# Nanobody contacts with a helix-turn-helix protein

The target was a DNA-binding helix-turn-helix protein from Eubacteriales, or possibly one domain of it: MRTIISGVRLCRLKAGLETSEAAELLGIARGTLYKLEQGYLYPSIKLLNRMRKLYKCSADEILNGLNIKESSKVSECSK

The starting binder was a nanobody: EVQLVESGGGVVQPGGSLRLSCVASRIIFSIITMAWYRQTPGNQRDWLATITDDGVTGYADSVKGRFTVSRDNAKNTVYLQMNSLRPEDTALYYCRDKPRGYWGQGTLVTVSS

Co-folded model of the target and the binder:
Amino acid sequence: MRTIISGVRLCRLKAGLETSEAAELLGIARGTLYKLEQGYLYPSIKLLNRMRKLYKCSADEILNGLNIKESSKVSECSK
Amino acid sequence: EVQLVESGGGVVQPGGSLRLSCVASRIIFSIITMAWYRQTPGNQRDWLATITDDGVTGYADSVKGRFTVSRDNAKNTVYLQMNSLRPEDTALYYCRDKPRGYWGQGTLVTVSS
Repeated sequence: MRTIISGVRLCRLKAGLETSEAAELLGIARGTLYKLEQGYLYPSIKLLNRMRKLYKCSADEILNGLNIKESSKVSECSK
Repeated sequence: EVQLVESGGGVVQPGGSLRLSCVASRIIFSIITMAWYRQTPGNQRDWLATITDDGVTGYADSVKGRFTVSRDNAKNTVYLQMNSLRPEDTALYYCRDKPRGYWGQGTLVTVSS
């Protein structure tokens, strides 16, 4: 199975951050970060800026590949 | 090559406090995200707290409100202030250089009466 890896996920991995750690530092739920990494959500401008600073990535790097999946209502309330 | 040295561990009674230190060498410490983990025998290392180069902090739920991570870039040091310690906080505590994945040797904290 080929998984198309979003820029959100790639940038987190390059920063060495675990999913729960990154979610906490970004101020979002773990499930929200999962949806962002899978392409189910797009980050707001404020969140994108926080990701840029946290991951040391450009906005272009983060947004790369986010149009891979159509919008989905697979909603997960974070804890 | 990065070297991380933890210190400040010891024996403390429940409800007590300890401050751990981690001194880093051979890195540009001011640009590095640092984290604290702990490990009990037979278990994986658990993430506790992270501090970014510009001072943003995050905590695991199990320690939120009791532990505080801070850094002093002039001394290449990250700290973990541990308050309201409980017996279940007994563990070997490690700091970690997050981008490169380096670990220190650990400092032992024992919480017992």

The site comprised target residues K14, A15, S20, E21, E24, L25 and L54 in helices, and G16, L17, E18 and K56 in loops. Numbering is sequential along each chain and follows no antibody scheme. All structures and effects on binding were computed, not measured.

In the starting binder's framework, Y37 hydrogen-bonded to target E18, W47 lay against target E21 and E24, and K64 formed a salt bridge with E24. The binding loops (CDRs) contributed T50 and D53 from CDR2 and K98 from CDR3.

## The loops around target A15, E21 and K56

Round 1 changed D to Y at position 53. Computationally, this binder bound less favorably than the starting design, which remained the running best. Binder D53 had formed a salt bridge with target K56, whereas the variant could not be placed reliably. Losing the negative charge opposite that lysine was a likely cause.

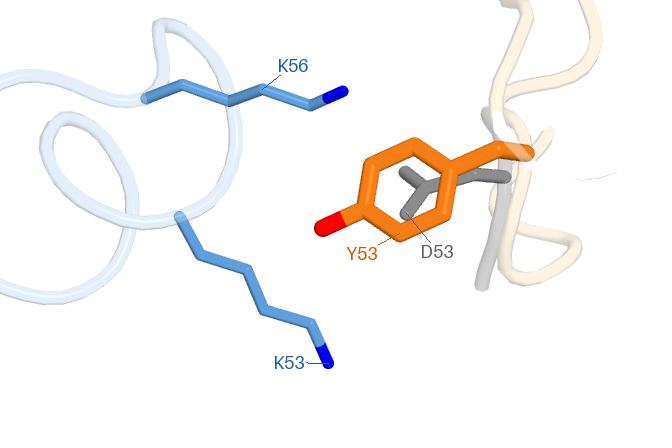
D to Y at position 53 near target K53 and K56, with the old side chain gray, the new one orange and target residues blue. Only one of the repeated predictions is pictured each time, with dashes for its possible hydrogen bonds; the text follows the consensus of the predictions, so the two can differ.

Round 2 combined Y to K at position 59 with P to M at position 99, which impaired predicted binding. Position 59 in CDR2 still grazed target E24, while position 99 in CDR3 exchanged a marginal contact with target A15 for one with target K56. Binder Y37 lost its hydrogen bond to target E18, and binder D61 approached the like-charged target E24, suggesting a less favorable seating.

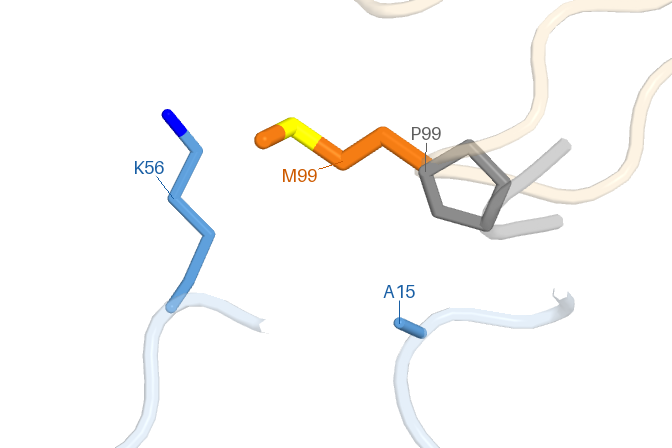
P to M at position 99, with target A15 and K56.

In round 3, with I to T at position 31 and K to R at position 98, predicted binding went up, and this variant became the running best. Neither residue at position 31 in CDR1 made steady contact. Binder R98 kept the lysine's hydrogen bond to the target G16 backbone, its packing against L17 and its salt bridge with E21, and also rested against G16. The broader arginine head may have helped, but neither mutation was tested alone.

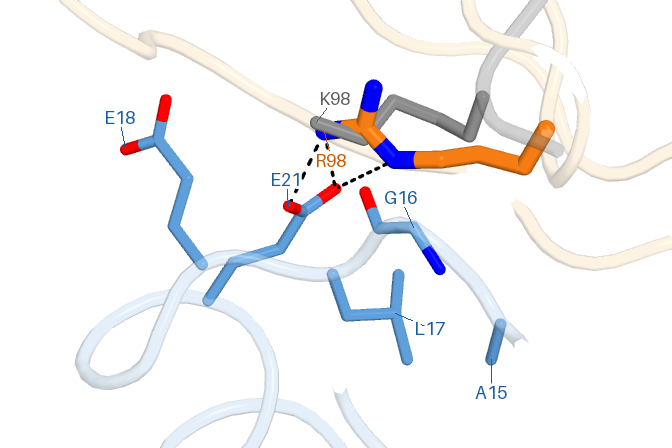
K to R at position 98, with target G16, L17 and E21.

Round 4 introduced I to P at position 28. The variant was computed to bind comparably to the running best and was not retained. Neither side chain at this CDR1 position steadily reached the target, which probably explained why even a backbone-restricting proline was tolerated.

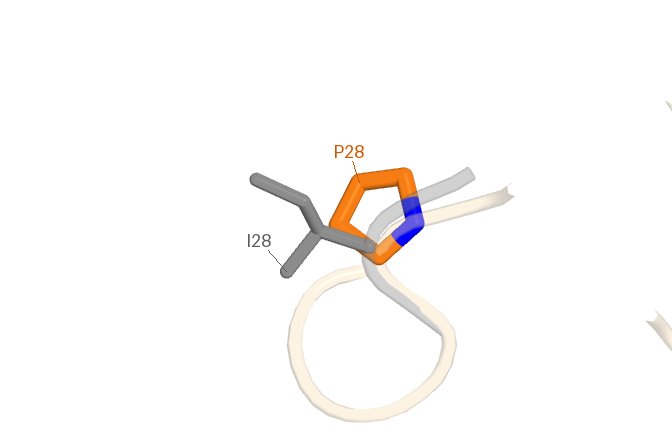
I to P at position 28, with no target residue close enough to draw.

## CDR2 and CDR3 beside target E21 and L25

Round 5 paired T to N at position 50 with V to S at position 56, which greatly impaired predicted binding. Binder T50 had hydrogen-bonded to target E21 and nestled against E21 and L25, while binder V56 brushed L25. No dependable pose emerged. Both replacements were more polar and may have suited the leucine poorly.

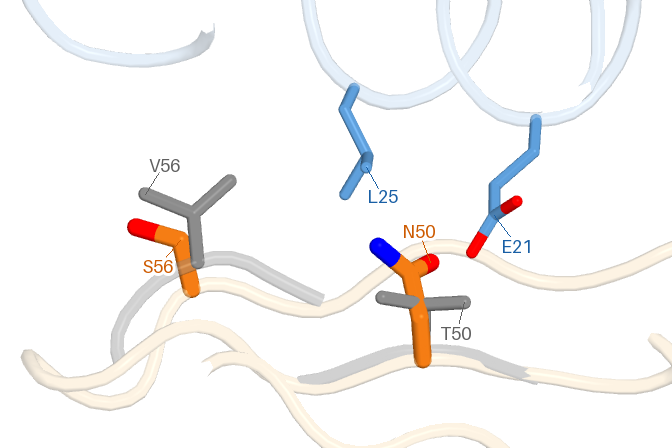
T to N at position 50 and V to S at position 56, laid onto the earlier pose beside target E21 and L25.

In round 6, with D to Q at position 53 and T to M at position 57, predicted binding fell sharply. Binder D53 had paired with target K56 and binder T57 had skimmed target L25, but the variant's placement was uncertain. Glutamine can form hydrogen bonds but lacks charge, so loss of the salt bridge was again plausible, although methionine may have contributed.

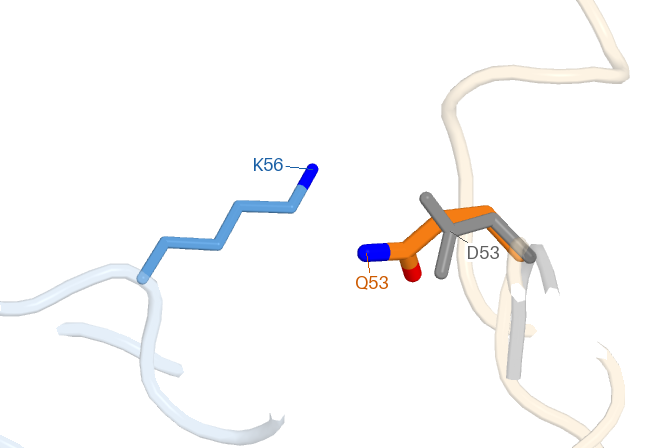
D to Q at position 53, with target K56.

The round 7 binder, carrying V to A at position 56 and R to K at position 98, was computed to bind less favorably than the running best. Alanine, like valine, met target L25 only lightly. Lysine preserved the polar contacts with target G16 and E21 but no longer packed against G16. Either mutation could have accounted for the decline.

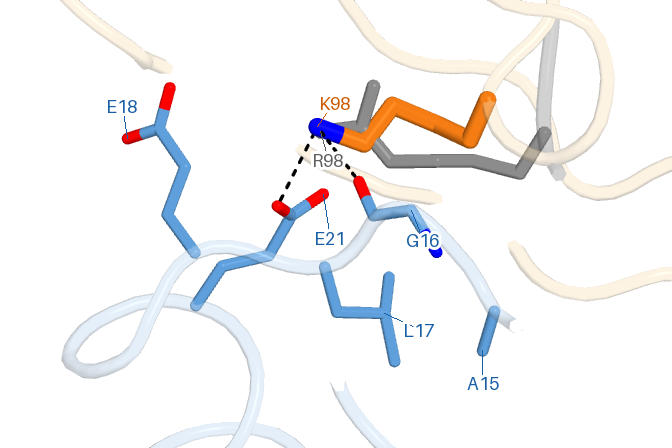
R to K at position 98, with target G16, L17 and E21.

Round 8 tested T to R at position 57, which left predicted binding about the same and was not carried forward. Both side chains only skirted target L25. This CDR2 position appeared peripheral enough to accept a long, charged residue.

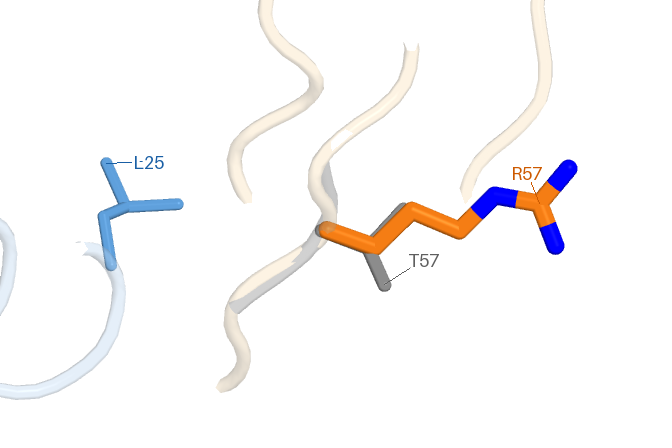
T to R at position 57, with target L25.

In round 9, with T to F at position 50, predicted binding dropped steeply. Threonine had fitted against target E21 and L25, whereas the variant had no well-defined pose. Phenylalanine lacks the hydroxyl for bonding to E21, and its ring may have been too large for the space.

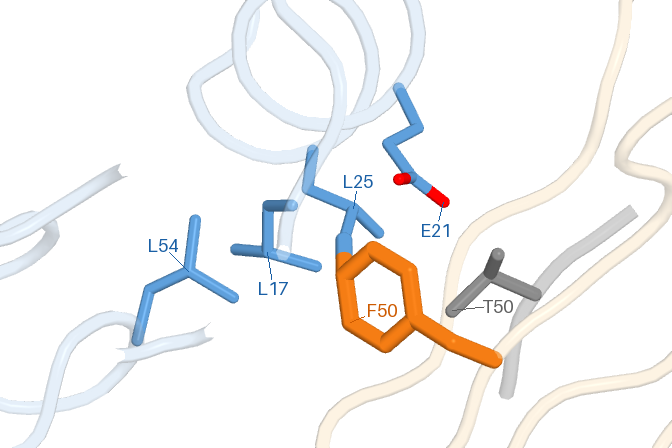
T to F at position 50, with target L17, E21, L25 and L54.

Round 10 changed V to L at position 56. Computationally, this binder bound more favorably than the running best and replaced it. Valine had scarcely reached target L25, whereas leucine packed against it. The longer side chain probably buried more nonpolar surface, and here the gain could be assigned to a single mutation.

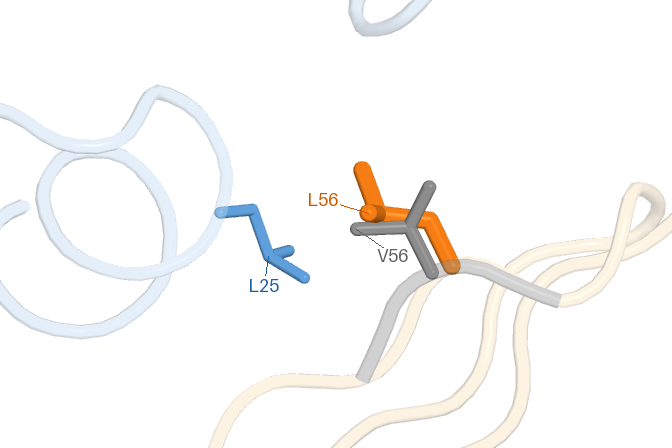
V to L at position 56, with target L25.

Round 11 combined T to S at position 52 with R to D at position 98, which severely weakened predicted binding. No trustworthy pose was obtained. Binder T52 had been in faint contact with target L25 and L54, while binder R98 had engaged target G16, L17 and E21. Aspartate would set a negative charge opposite E21, making it the likelier cause, though it was not isolated.

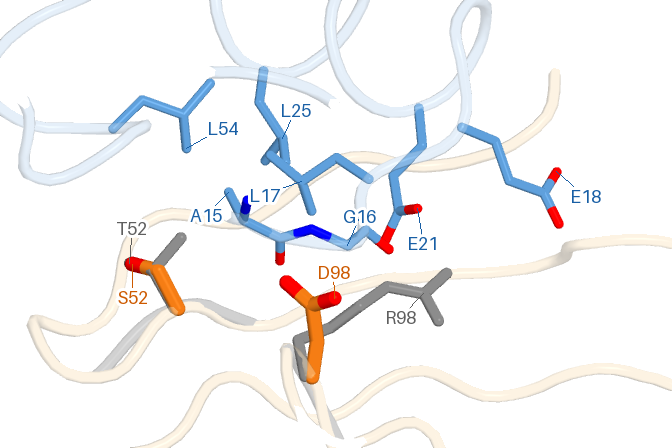
R to D at position 98 and T to S at position 52, laid onto the earlier pose near target G16, L17, E21, L25 and L54.

## Contacts from target A15 to L25

In round 12, with Y to F at position 59 and P to T at position 99, predicted binding went down markedly. Position 59 stayed in light contact with target E24. Binder P99 by now rested against target A15, but threonine made no steady contact. Binder Y37 also lost its hydrogen bond and packing with target E18, and binder R98 its packing with target G16. Proline's rigidity may have supported these contacts.

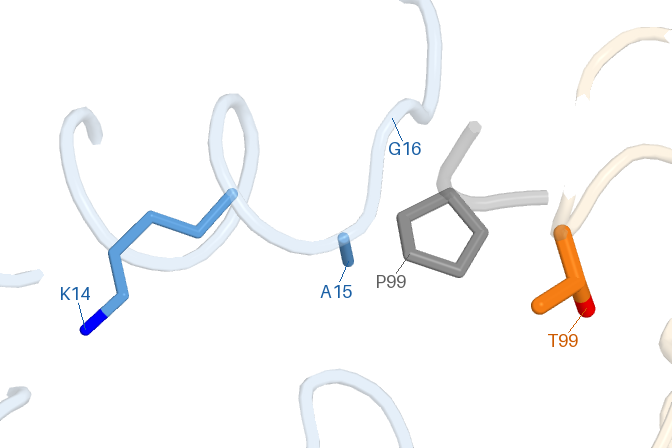
P to T at position 99, with target K14, A15 and G16.

The round 13 binder, carrying T to K at position 31 and T to Y at position 50, was computed to bind far less favorably than the running best. Its position on the target was unresolved. Binder T31 had grazed target K56, so lysine might have been repelled. Tyrosine probably crowded target E21 and L25, as proposed for phenylalanine.

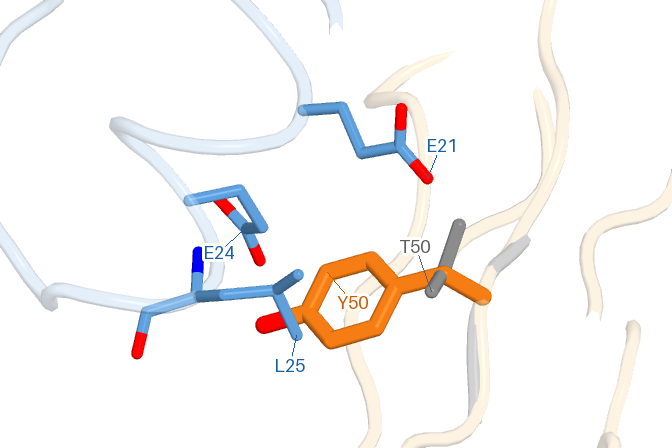
T to Y at position 50, laid onto the earlier pose beside target E21, E24 and L25.

Round 14 paired D to L at position 53 with P to S at position 99, which strongly impaired predicted binding. The mutations removed both the charge facing target K56 and the ring lying against target A15. The variant could not be positioned with confidence, and the two effects could not be separated.

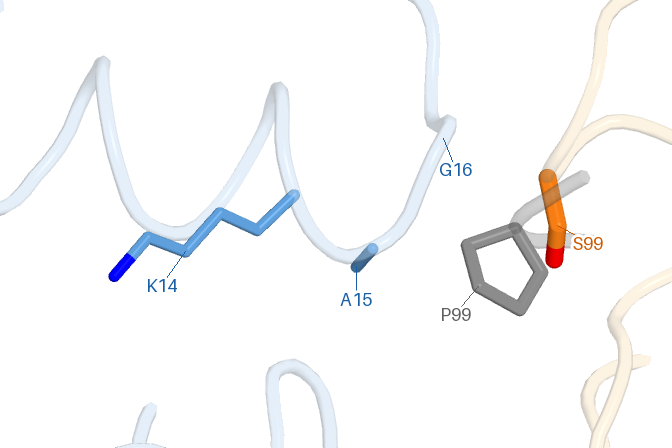
P to S at position 99, with target K14, A15 and G16.

In round 15, with T to Y at position 50 and T to K at position 57, predicted binding fell far below that of the running best. No reliable pose remained. Position 57, at the fringe of target L25, had already tolerated a positive residue, so disruption of the threonine's fit against target E21 and L25 at position 50 seemed the stronger explanation.

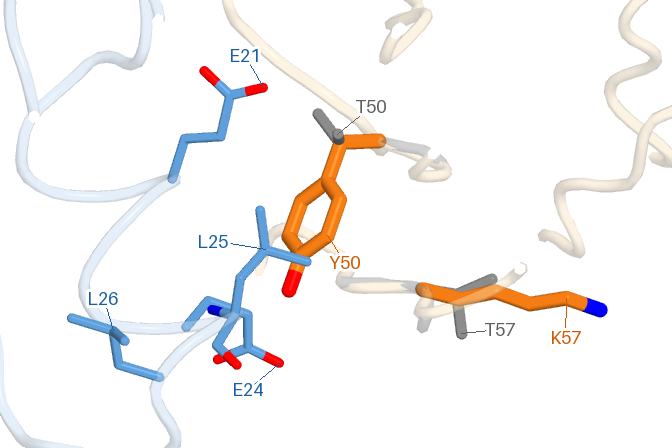
T to Y at position 50 and T to K at position 57, laid onto the earlier pose near target E21, E24, L25 and L26.

Round 16 introduced Y to L at position 59 and P to I at position 99. Computationally, this binder bound much less favorably than the running best. Leucine still brushed target E24, but isoleucine lost the proline's contact with target A15. Binder R98 ceased packing against target G16, and binder D61 came near the similarly negative target E24. Hydrophobicity at position 99 did not appear to substitute for proline, although position 59 had changed too.

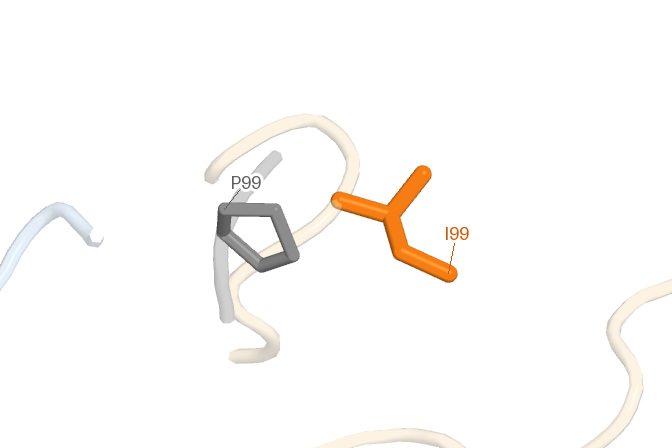
P to I at position 99, with the old binder laid onto the new pose and no target residue close enough to draw.

Round 17 combined T to I at position 50 with L to A at position 56, which greatly reduced predicted binding. The bound arrangement became uncertain. Isoleucine is branched like threonine, but its side chain cannot hydrogen-bond to target E21, and alanine lacks leucine's reach toward target L25. Both losses may have mattered.

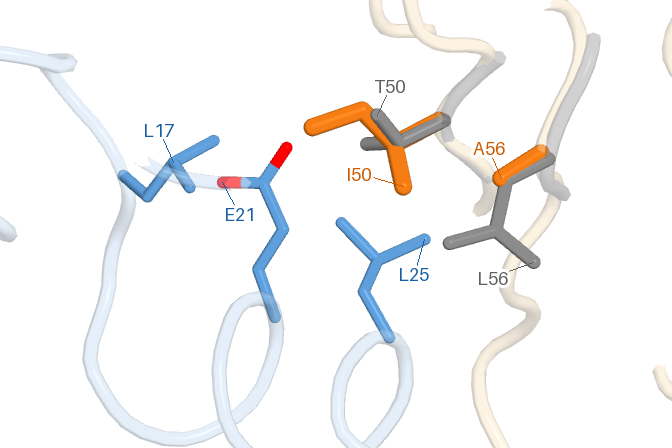
T to I at position 50 and L to A at position 56, laid onto the earlier pose beside target L17, E21 and L25.

## Target K56 and the neighboring surface

In round 18, with D to G at position 53 and G to Y at position 58, predicted binding declined sharply. No convincing pose was found. The first mutation removed the salt-bridge partner of target K56. The second added a large ring where binder G58 had just touched target E24 and L25, possibly crowding that helix.

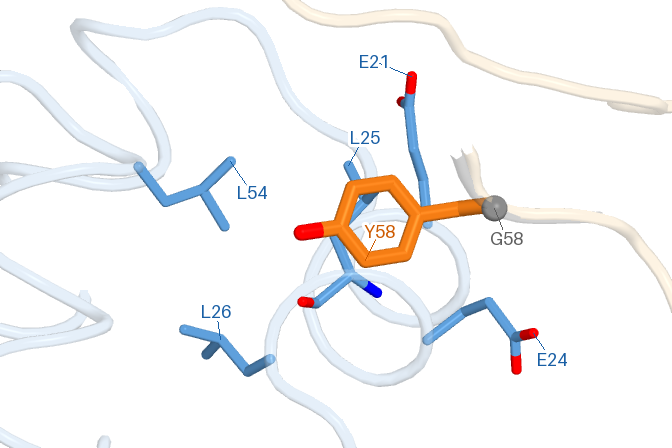
G to Y at position 58, laid onto the earlier pose near target E21, E24, L25, L26 and L54.

The round 19 binder, carrying T to V at position 33 and R to K at position 98, was computed to bind more favorably than the running best and replaced it. In CDR1, T33 had made no steady contact, whereas V33 lightly touched target K56. Binder K98 gave up packing against target G16 but kept the backbone hydrogen bond, the L17 contact and the E21 salt bridge. These small differences did not clearly explain the gain.

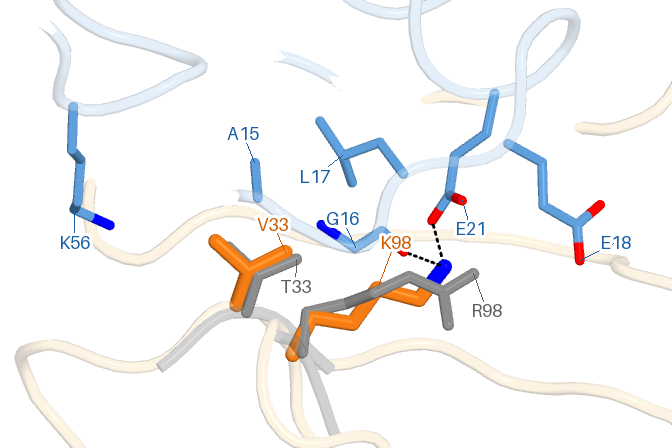
R to K at position 98 and T to V at position 33, with target G16, L17, E21 and K56.

## The whole interface

The best design overall came from round 19: EVQLVESGGGVVQPGGSLRLSCVASRIIFSTIVMAWYRQTPGNQRDWLATITDDGLTGYADSVKGRFTVSRDNAKNTVYLQMNSLRPEDTALYYCRDKPRGYWGQGTLVTVSS

It differed from the start by I to T at position 31, T to V at position 33 and V to L at position 56, with position 98 back at lysine. Its predicted binding was far better than that of the starting design, and its interface was modelled with confidence.

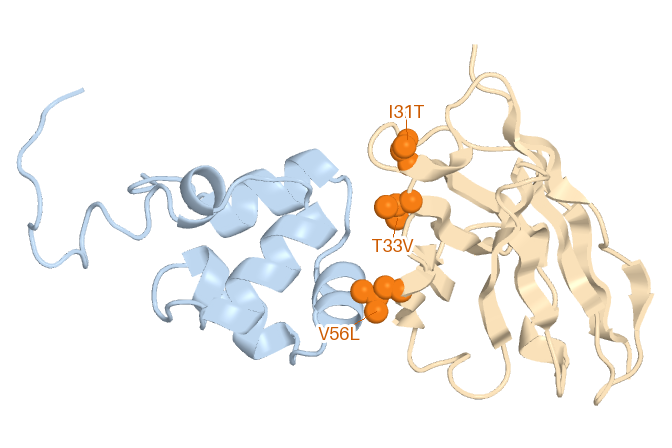
The final complex, with the target pale blue, the binder pale orange and side chains that differ from the start as orange spheres.

The predictions favored a binder organized around target E21, with a small hydroxyl-bearing threonine at position 50 and a long, positive side chain at position 98, where both lysine and arginine appeared in improved designs. They also favored aspartate at position 53 opposite target K56, leucine at position 56 against target L25, and proline at position 99 against target A15. The proline was never replaced alone, so its role was less certain. Binder Y37, W47 and K64 supplied aromatic and positive partners for target E18, E21 and E24, although none was mutated.

The predictions argued against aromatic bulk or loss of the hydroxyl at position 50, an uncharged residue at position 53, a negative one at position 98, and replacing Y59 and P99 together. They favored preserving the charge pairs and hydrogen bonds while extending nonpolar contact with target L25.